# Mutating an antibody Fv against a bacterial AsnC/Lrp family regulatory protein

Target, a bacterial regulatory protein of the AsnC/Lrp family: MEARAYVLIEAESGKIGEVLTALRAIDGLIAVDAVTGPYDIVATVQTPDPRQIGRLVMSEIHAISGIKRTITCMVIG

Starting Fv, with heavy chain (HC) and light chain (LC) each numbered sequentially: VH: QVQLVQSGAEVKKPGASVKVSCKASGYTFTRYFMHWVRQAPGQGLEWMGYIYPFDGKTKYNEKFRGKATMTSDTSASTAYMELSSLRSDDTAVYYCARREFEAHYLDYWGQGTTVTVSS VL: DIVMTQSPSTLSASVGDRVTITCKASQDIKNRLAWYQQKPGKAPKLLISDATTLQSGVPSRFSGSGSGTEFTLTISSLQPDDFATYFCQQKMKGLFTFGQGTKLEIK

Predicted complex (target, then binder):
Amino acid sequence: MEARAYVLIEAESGKIGEVLTALRAIDGLIAVDAVTGPYDIVATVQTPDPRQIGRLVMSEIHAISGIKRTITCMVIG
Amino acid sequence: QVQLVQSGAEVKKPGASVKVSCKASGYTFTRYFMHWVRQAPGQGLEWMGYIYPFDGKTKYNEKFRGKATMTSDTSASTAYMELSSLRSDDTAVYYCARREFEAHYLDYWGQGTTVTVSS
Amino acid sequence: DIVMTQSPSTLSASVGDRVTITCKASQDIKNRLAWYQQKPGKAPKLLISDATTLQSGVPSRFSGSGSGTEFTLTISSLQPDDFATYFCQQKMKGLFTFGQGTKLEIK
């Protein structure tokens, strides 16, 4: 079953550009956008299987230097 | 049973183009990345890029940007790689190879397509 | 770009020998390294993924080790079927790079 999520990313001060570059190199991300508001970046993830979203976040996104925290918002509607 | 079957050998003149096909069977075509790898005669393996049939996104080795074009037809479970403006140094065997979404390796390979460019 | 350097380029050995092939990465690639075997006129075959994970159907005499920048493929007792060319491959940042290959020849 196909799945989509928005990953909200807070970057360390002065690191947004580095984090954007690293995120845009990850396979499986549909979009990576710098945004206003309480988080710095929103990454859109779409995978053939919802379990792959969790694995992508843990193995690829969390491995990027300069990320302070992430929240993964699964699309349910 | 996973199988990748590539189109037959091609002989081309310099300046022509060629389109190699890779027909997949035995798995859900859209769930896996399809990579292209070339091997010049007597040489090693050189990664060219991939297409992800799920969303149509491609990534190219910079060396092949503008030279190779990767597409897919999900209704036919087939990936394509087109080479333009062929030169003699494009003579090689071209492989398609599958990658699982999370994997860092190519688990199944096509048999290869020999492209010969000669004047 | 990450450069993958294999050594040796050619290795001559006898059946029964212990054989080691080395692959060095120009940058830290964690465990994101695979080993492939290629026989003449054939497509490469995946032997080892994630530096150490032996693929199904691959004989247990094959093993992989290493992490970071230095990796080895070991064949504990060389068999006639093992004479082939071996390639390492890395994947970081969505980019794939192969080593130049090691040709393993029978003596």

Every structure and binding effect here is a computed prediction, not a measurement.

## 1. HC R31I/K57G

HC R31 in CDR-H1 rests on target P48 and hydrogen-bonds to its backbone. HC K57 in CDR-H2 bonds to the backbone of target L29 and I30. Replacing both tends to worsen predicted binding, so the starting Fv remains the working design.

The variant cannot be placed reliably. Neither new residue offers a side-chain hydrogen bond, a plausible cost at either position.

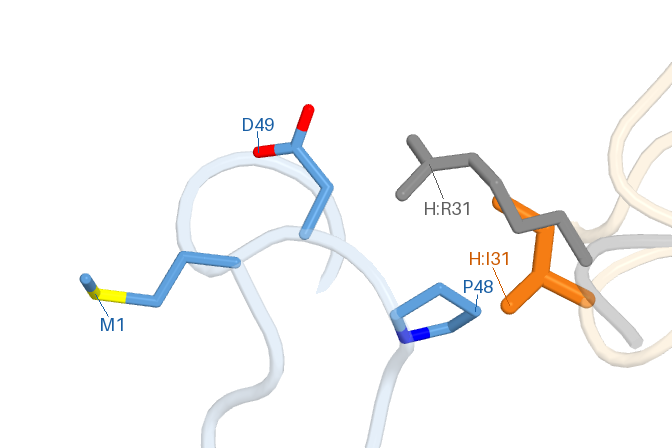
HC R31I laid onto the earlier pose, with the old side chain gray, the new one orange, and target M1, P48 and D49 blue. Here and below, any dashes link polar atoms that lie close in one sampled model; a bond that most other predictions lack is treated as absent in the text.

## 2. HC R31D / LC K93F

HC R31, the partner of target P48, changes alongside LC K93 in CDR-L3, which only grazes target A25. Following these mutations, the target is expected to be bound worse than by the working design.

Again no dependable pose emerges, leaving the cause unclear. Both mutations are dropped.

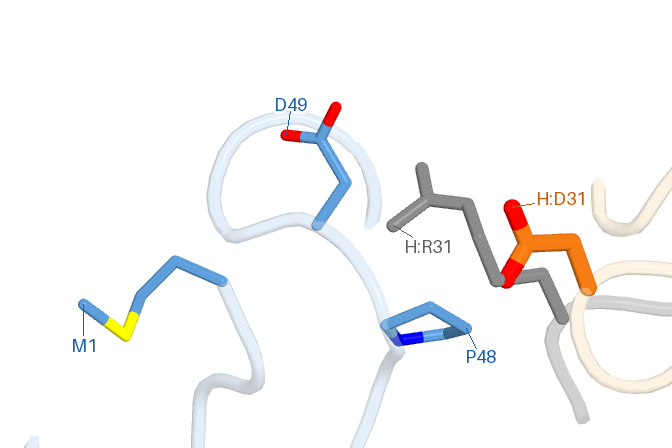
HC R31D with target M1, P48 and D49.

## 3. HC K59F/R99H

HC K59 in CDR-H2 hydrogen-bonds to the backbone of target A25, and HC R99 in CDR-H3 forms a salt bridge with target D27. If this pair is introduced, the computed verdict is impaired binding.

The binding geometry is uncertain, though removing positive charge near target D27 may contribute. Neither mutation is kept.

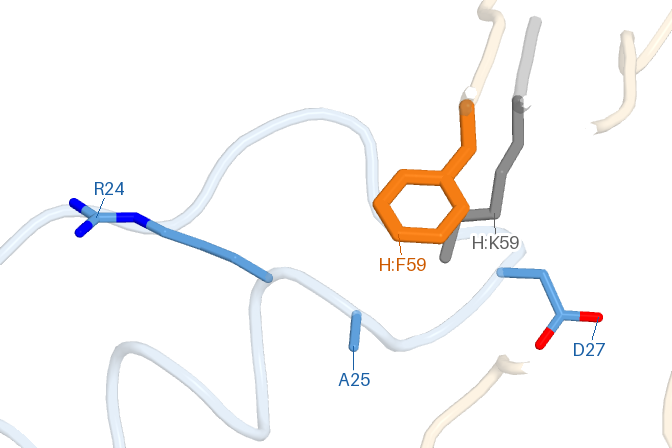
HC K59F with target R24, A25 and D27.

## 4. HC D55V

HC D55 in CDR-H2 has no lasting target contact. With valine here, predicted binding is up, and this becomes the working design.

HC V55 settles against target I30, which probably prefers a nonpolar neighbour to a carboxylate. HC K57 gains bonds to the backbone of target I26 and D27. Meanwhile, HC K59 loses its bond to target A25, and LC R32 releases target S59 and E60.

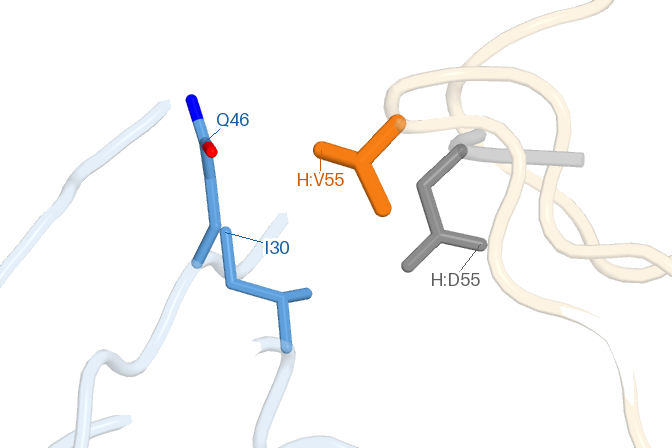
HC D55V with target I30 and Q46.

## 5. HC E102D

HC E102 in CDR-H3 lies against target Q52, hydrogen-bonds to it and pairs with target R55. Taken alone, the aspartate variant is predicted to bind about as tightly as the working design.

The shorter acid keeps only the salt bridge, and HC R31 loses its bond to target P48. The lost contacts seem to matter little here. HC E102 stays.

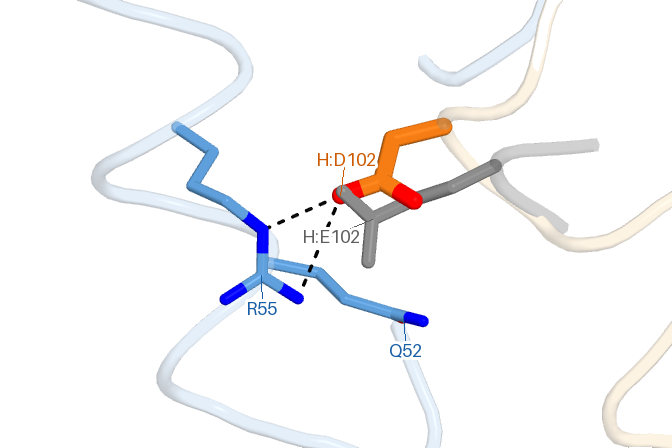
HC E102D with target Q52 and R55.

## 6. HC K59R

HC K59 now just brushes target A25 and D27. The arginine variant, modelled against the target, shows essentially no change in affinity.

HC R59 hydrogen-bonds to the backbone of target A25, perhaps merely replacing a bond to water. The lysine is retained.

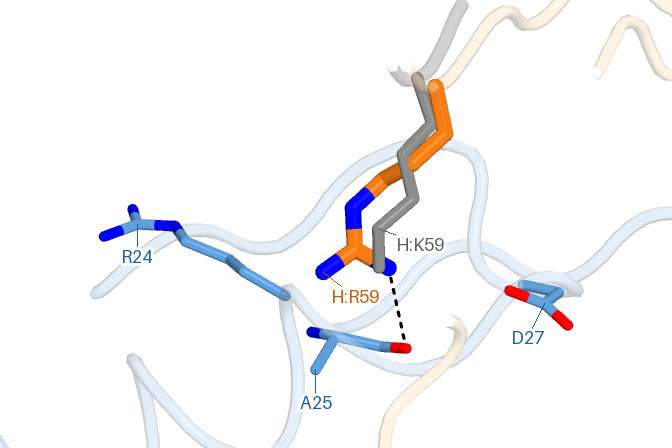
HC K59R with target R24, A25 and D27.

## 7. HC K57E

HC K57 bonds to the backbone of target I26, D27 and L29. Consider reversing its charge, which tends to worsen predicted binding.

HC E57 instead contacts target G28 and bonds to its backbone, while HC K59 picks up target A25 and D27. This loop's carbonyls likely suit a hydrogen-bond donor, which glutamate is not. The mutation is discarded.

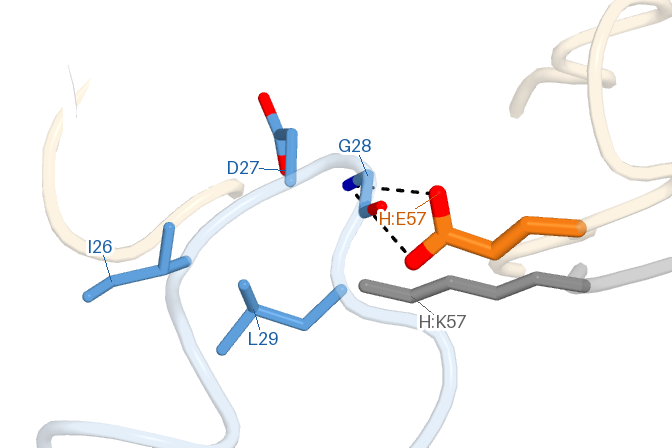
HC K57E with target I26, D27, G28 and L29.

## 8. LC K91H

LC K91 in CDR-L3 makes a salt bridge with target D27. Following the switch to histidine, the target is expected to be bound better, and the mutation joins the working design.

LC H91 only skims target D27. HC R31 trades its bond to target P48 for contacts with target D49 and Q52, and HC V55 slips off target I30. These changes do not clearly explain the gain. With HC R99 already at target D27, histidine may ease crowding of positive charges.

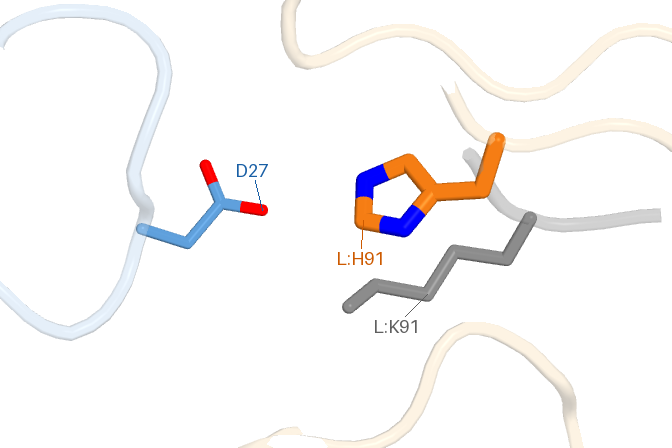
LC K91H with target D27.

## 9. HC H104K

HC H104 in CDR-H3 hydrogen-bonds to target E60. If lysine is introduced, the prediction is weaker binding, so histidine stays.

HC K104 does form a salt bridge with target E60. Stripping water from a flexible, charged side chain and fixing it in place may cost more than the bridge returns.

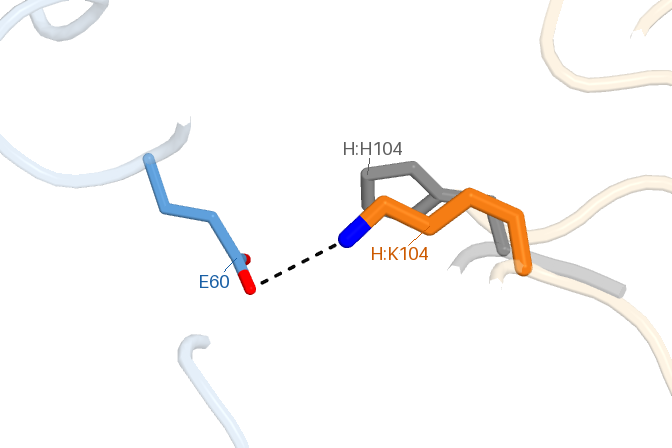
HC H104K with target E60.

## 10. HC R31D / LC K93R

HC R31 now touches target P48, pairs with target D49, bonds through its own backbone to target Q52 and sits near the like-charged target R55. LC K93 still grazes target A25. With both mutations, computed binding is down against the working design, and neither is kept.

HC D31 retains only target P48, and LC R93 remains peripheral. HC Y52 also loses its bond to the backbone of target Q46. An acid near target D49 is a plausible liability, since both designs carrying it fare worse, but neither isolates it.

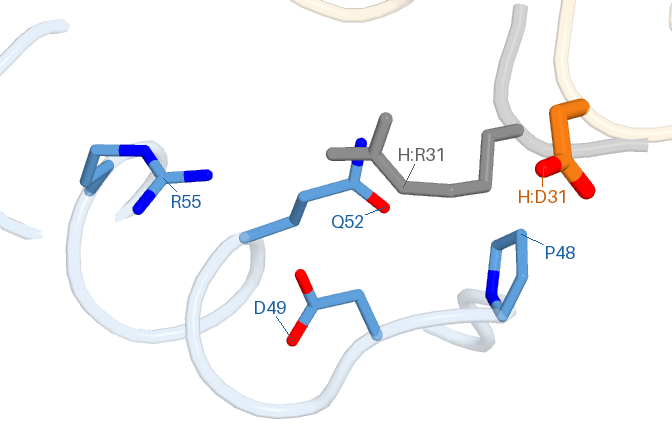
HC R31D with target P48, D49, Q52 and R55.

## 11. HC R31F/F54G

HC R31 starts from the same contacts around target P48 and D49. HC F54 in CDR-H2 lies across target E2, Q46, T47 and P48. Taken together, these mutations are predicted to give tighter binding, and both enter the working design.

HC G54 makes no steady contact, while HC F31 covers target E2 and P48. HC V55 returns to target I30, and HC K57 regains target I26. Removing one ring may let CDR-H2 settle while the new ring takes over part of its surface.

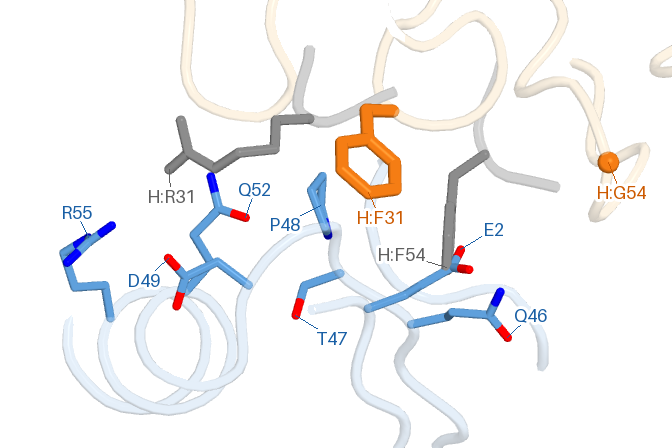
HC R31F/F54G with target E2, Q46, T47, P48, D49, Q52 and R55.

## 12. HC G54F

HC G54, which has no stable target partner, reverts to phenylalanine while HC F31 remains. Modelled against the target, this variant loses affinity and is set aside.

The ring recovers target E2, Q46, T47 and P48, but HC K57 loses its bond to target I26 and HC F101 leaves target P48. Glycine itself is therefore favored in this background, possibly because two rings compete for one patch.

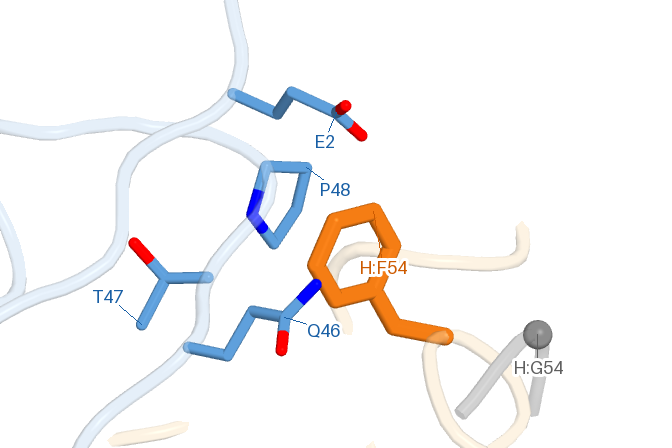
HC G54F with target E2, Q46, T47 and P48, the old binder laid onto the new pose.

## 13. LC K93G

LC K93 has only a glancing contact with target A25. Consider removing its side chain, which sharply worsens predicted binding. The lysine stays.

LC G93 still grazes target A25, and LC G94 even gains a backbone hydrogen bond to it. The contacts do not explain the large loss; consecutive glycines may leave CDR-L3 too flexible.

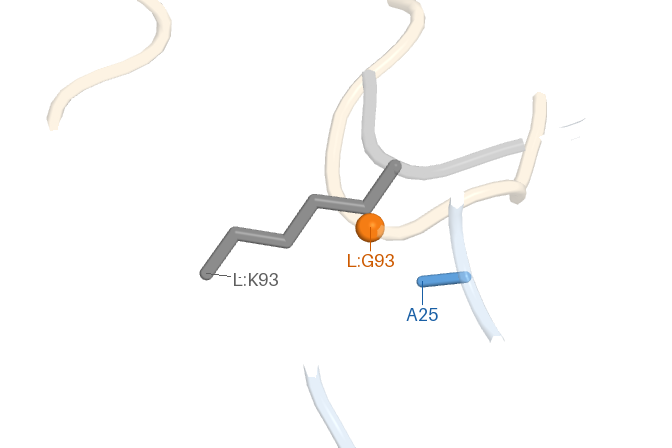
LC K93G with target A25.

## 14. HC R99K

HC R99 holds its salt bridge to target D27. Following this charge-preserving mutation, the target is expected to be bound worse, so arginine is retained.

HC K99 finds no steady partner, although HC K59 now pairs with target D27. Arginine's reach and broad guanidinium group probably matter beyond charge alone.

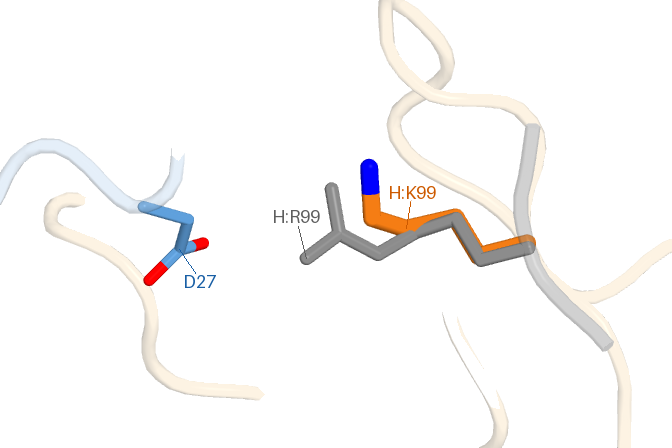
HC R99K with target D27.

## 15. HC F31G/E102V

HC F31 covers target E2 and P48, while HC E102 touches target Q52 and pairs with target R55. If both mutations are introduced, the computed verdict is improved binding, and both are carried forward.

HC V102 nestles against target R55, L56 and E60. HC G31 hardly reaches target P48, but HC T28 now rests there and HC T30 hydrogen-bonds to target E2. Nonpolar packing by valine, a closer fit of CDR-H1, or both could account for the gain.

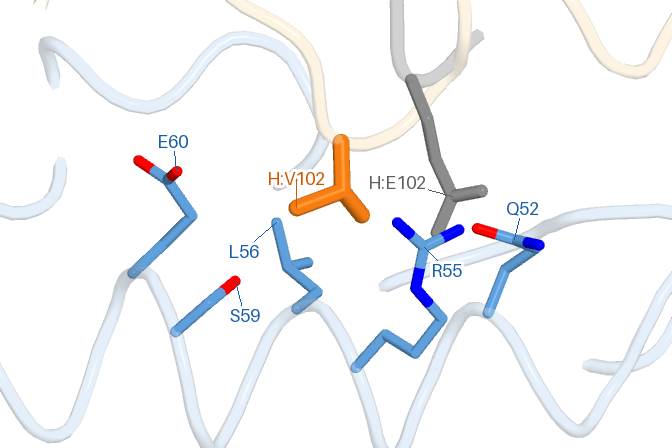
HC E102V with target Q52, R55, L56, S59 and E60.

## The resulting Fv

Design 15 is the best overall, carrying HC R31G/F54G/D55V/E102V and LC K91H. It is predicted to bind far better than the start, with a confidently modelled interface.

Final sequence: VH: QVQLVQSGAEVKKPGASVKVSCKASGYTFTGYFMHWVRQAPGQGLEWMGYIYPGVGKTKYNEKFRGKATMTSDTSASTAYMELSSLRSDDTAVYYCARREFVAHYLDYWGQGTTVTVSS VL: DIVMTQSPSTLSASVGDRVTITCKASQDIKNRLAWYQQKPGKAPKLLISDATTLQSGVPSRFSGSGSGTEFTLTISSLQPDDFATYFCQQHMKGLFTFGQGTKLEIK

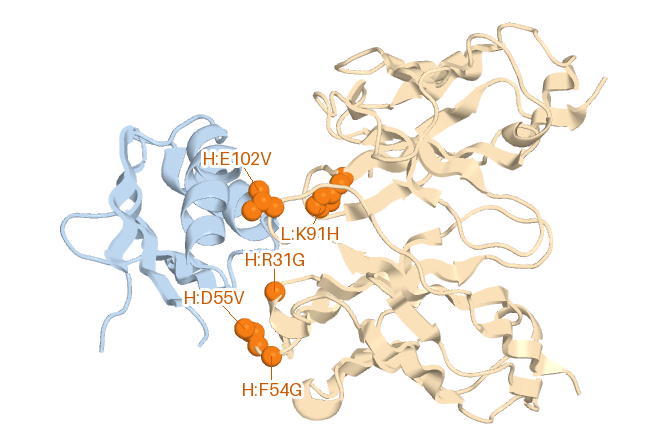
The whole final complex, with the target pale blue, the binder pale orange and side chains that differ from the start as orange spheres.

## What this target wants

The predictions favor hydrogen-bond donors around the target's D27 loop: arginine at HC 99 for the carboxylate, lysine at HC 57 for the backbone, and histidine over lysine at LC 91. HC 59 accepts lysine or arginine. The aromatics HC F33 and Y50 also meet target D27, and HC F101 spans target G28, V45, T47, Q52 and L56, though none of these is varied.

Around that centre, they favor valine at HC 55 against target I30 and histidine at HC 104 for target E60. Glycine at HC 54 beats phenylalanine, at least alongside HC F31. Glycine at HC 31 and valine at HC 102 are supported only as a pair.

They disfavor glutamate at HC 57, lysine at HC 99 or 104, possibly aspartate at HC 31, and especially glycine at LC 93. An added salt bridge or a larger side chain does not by itself improve predicted binding.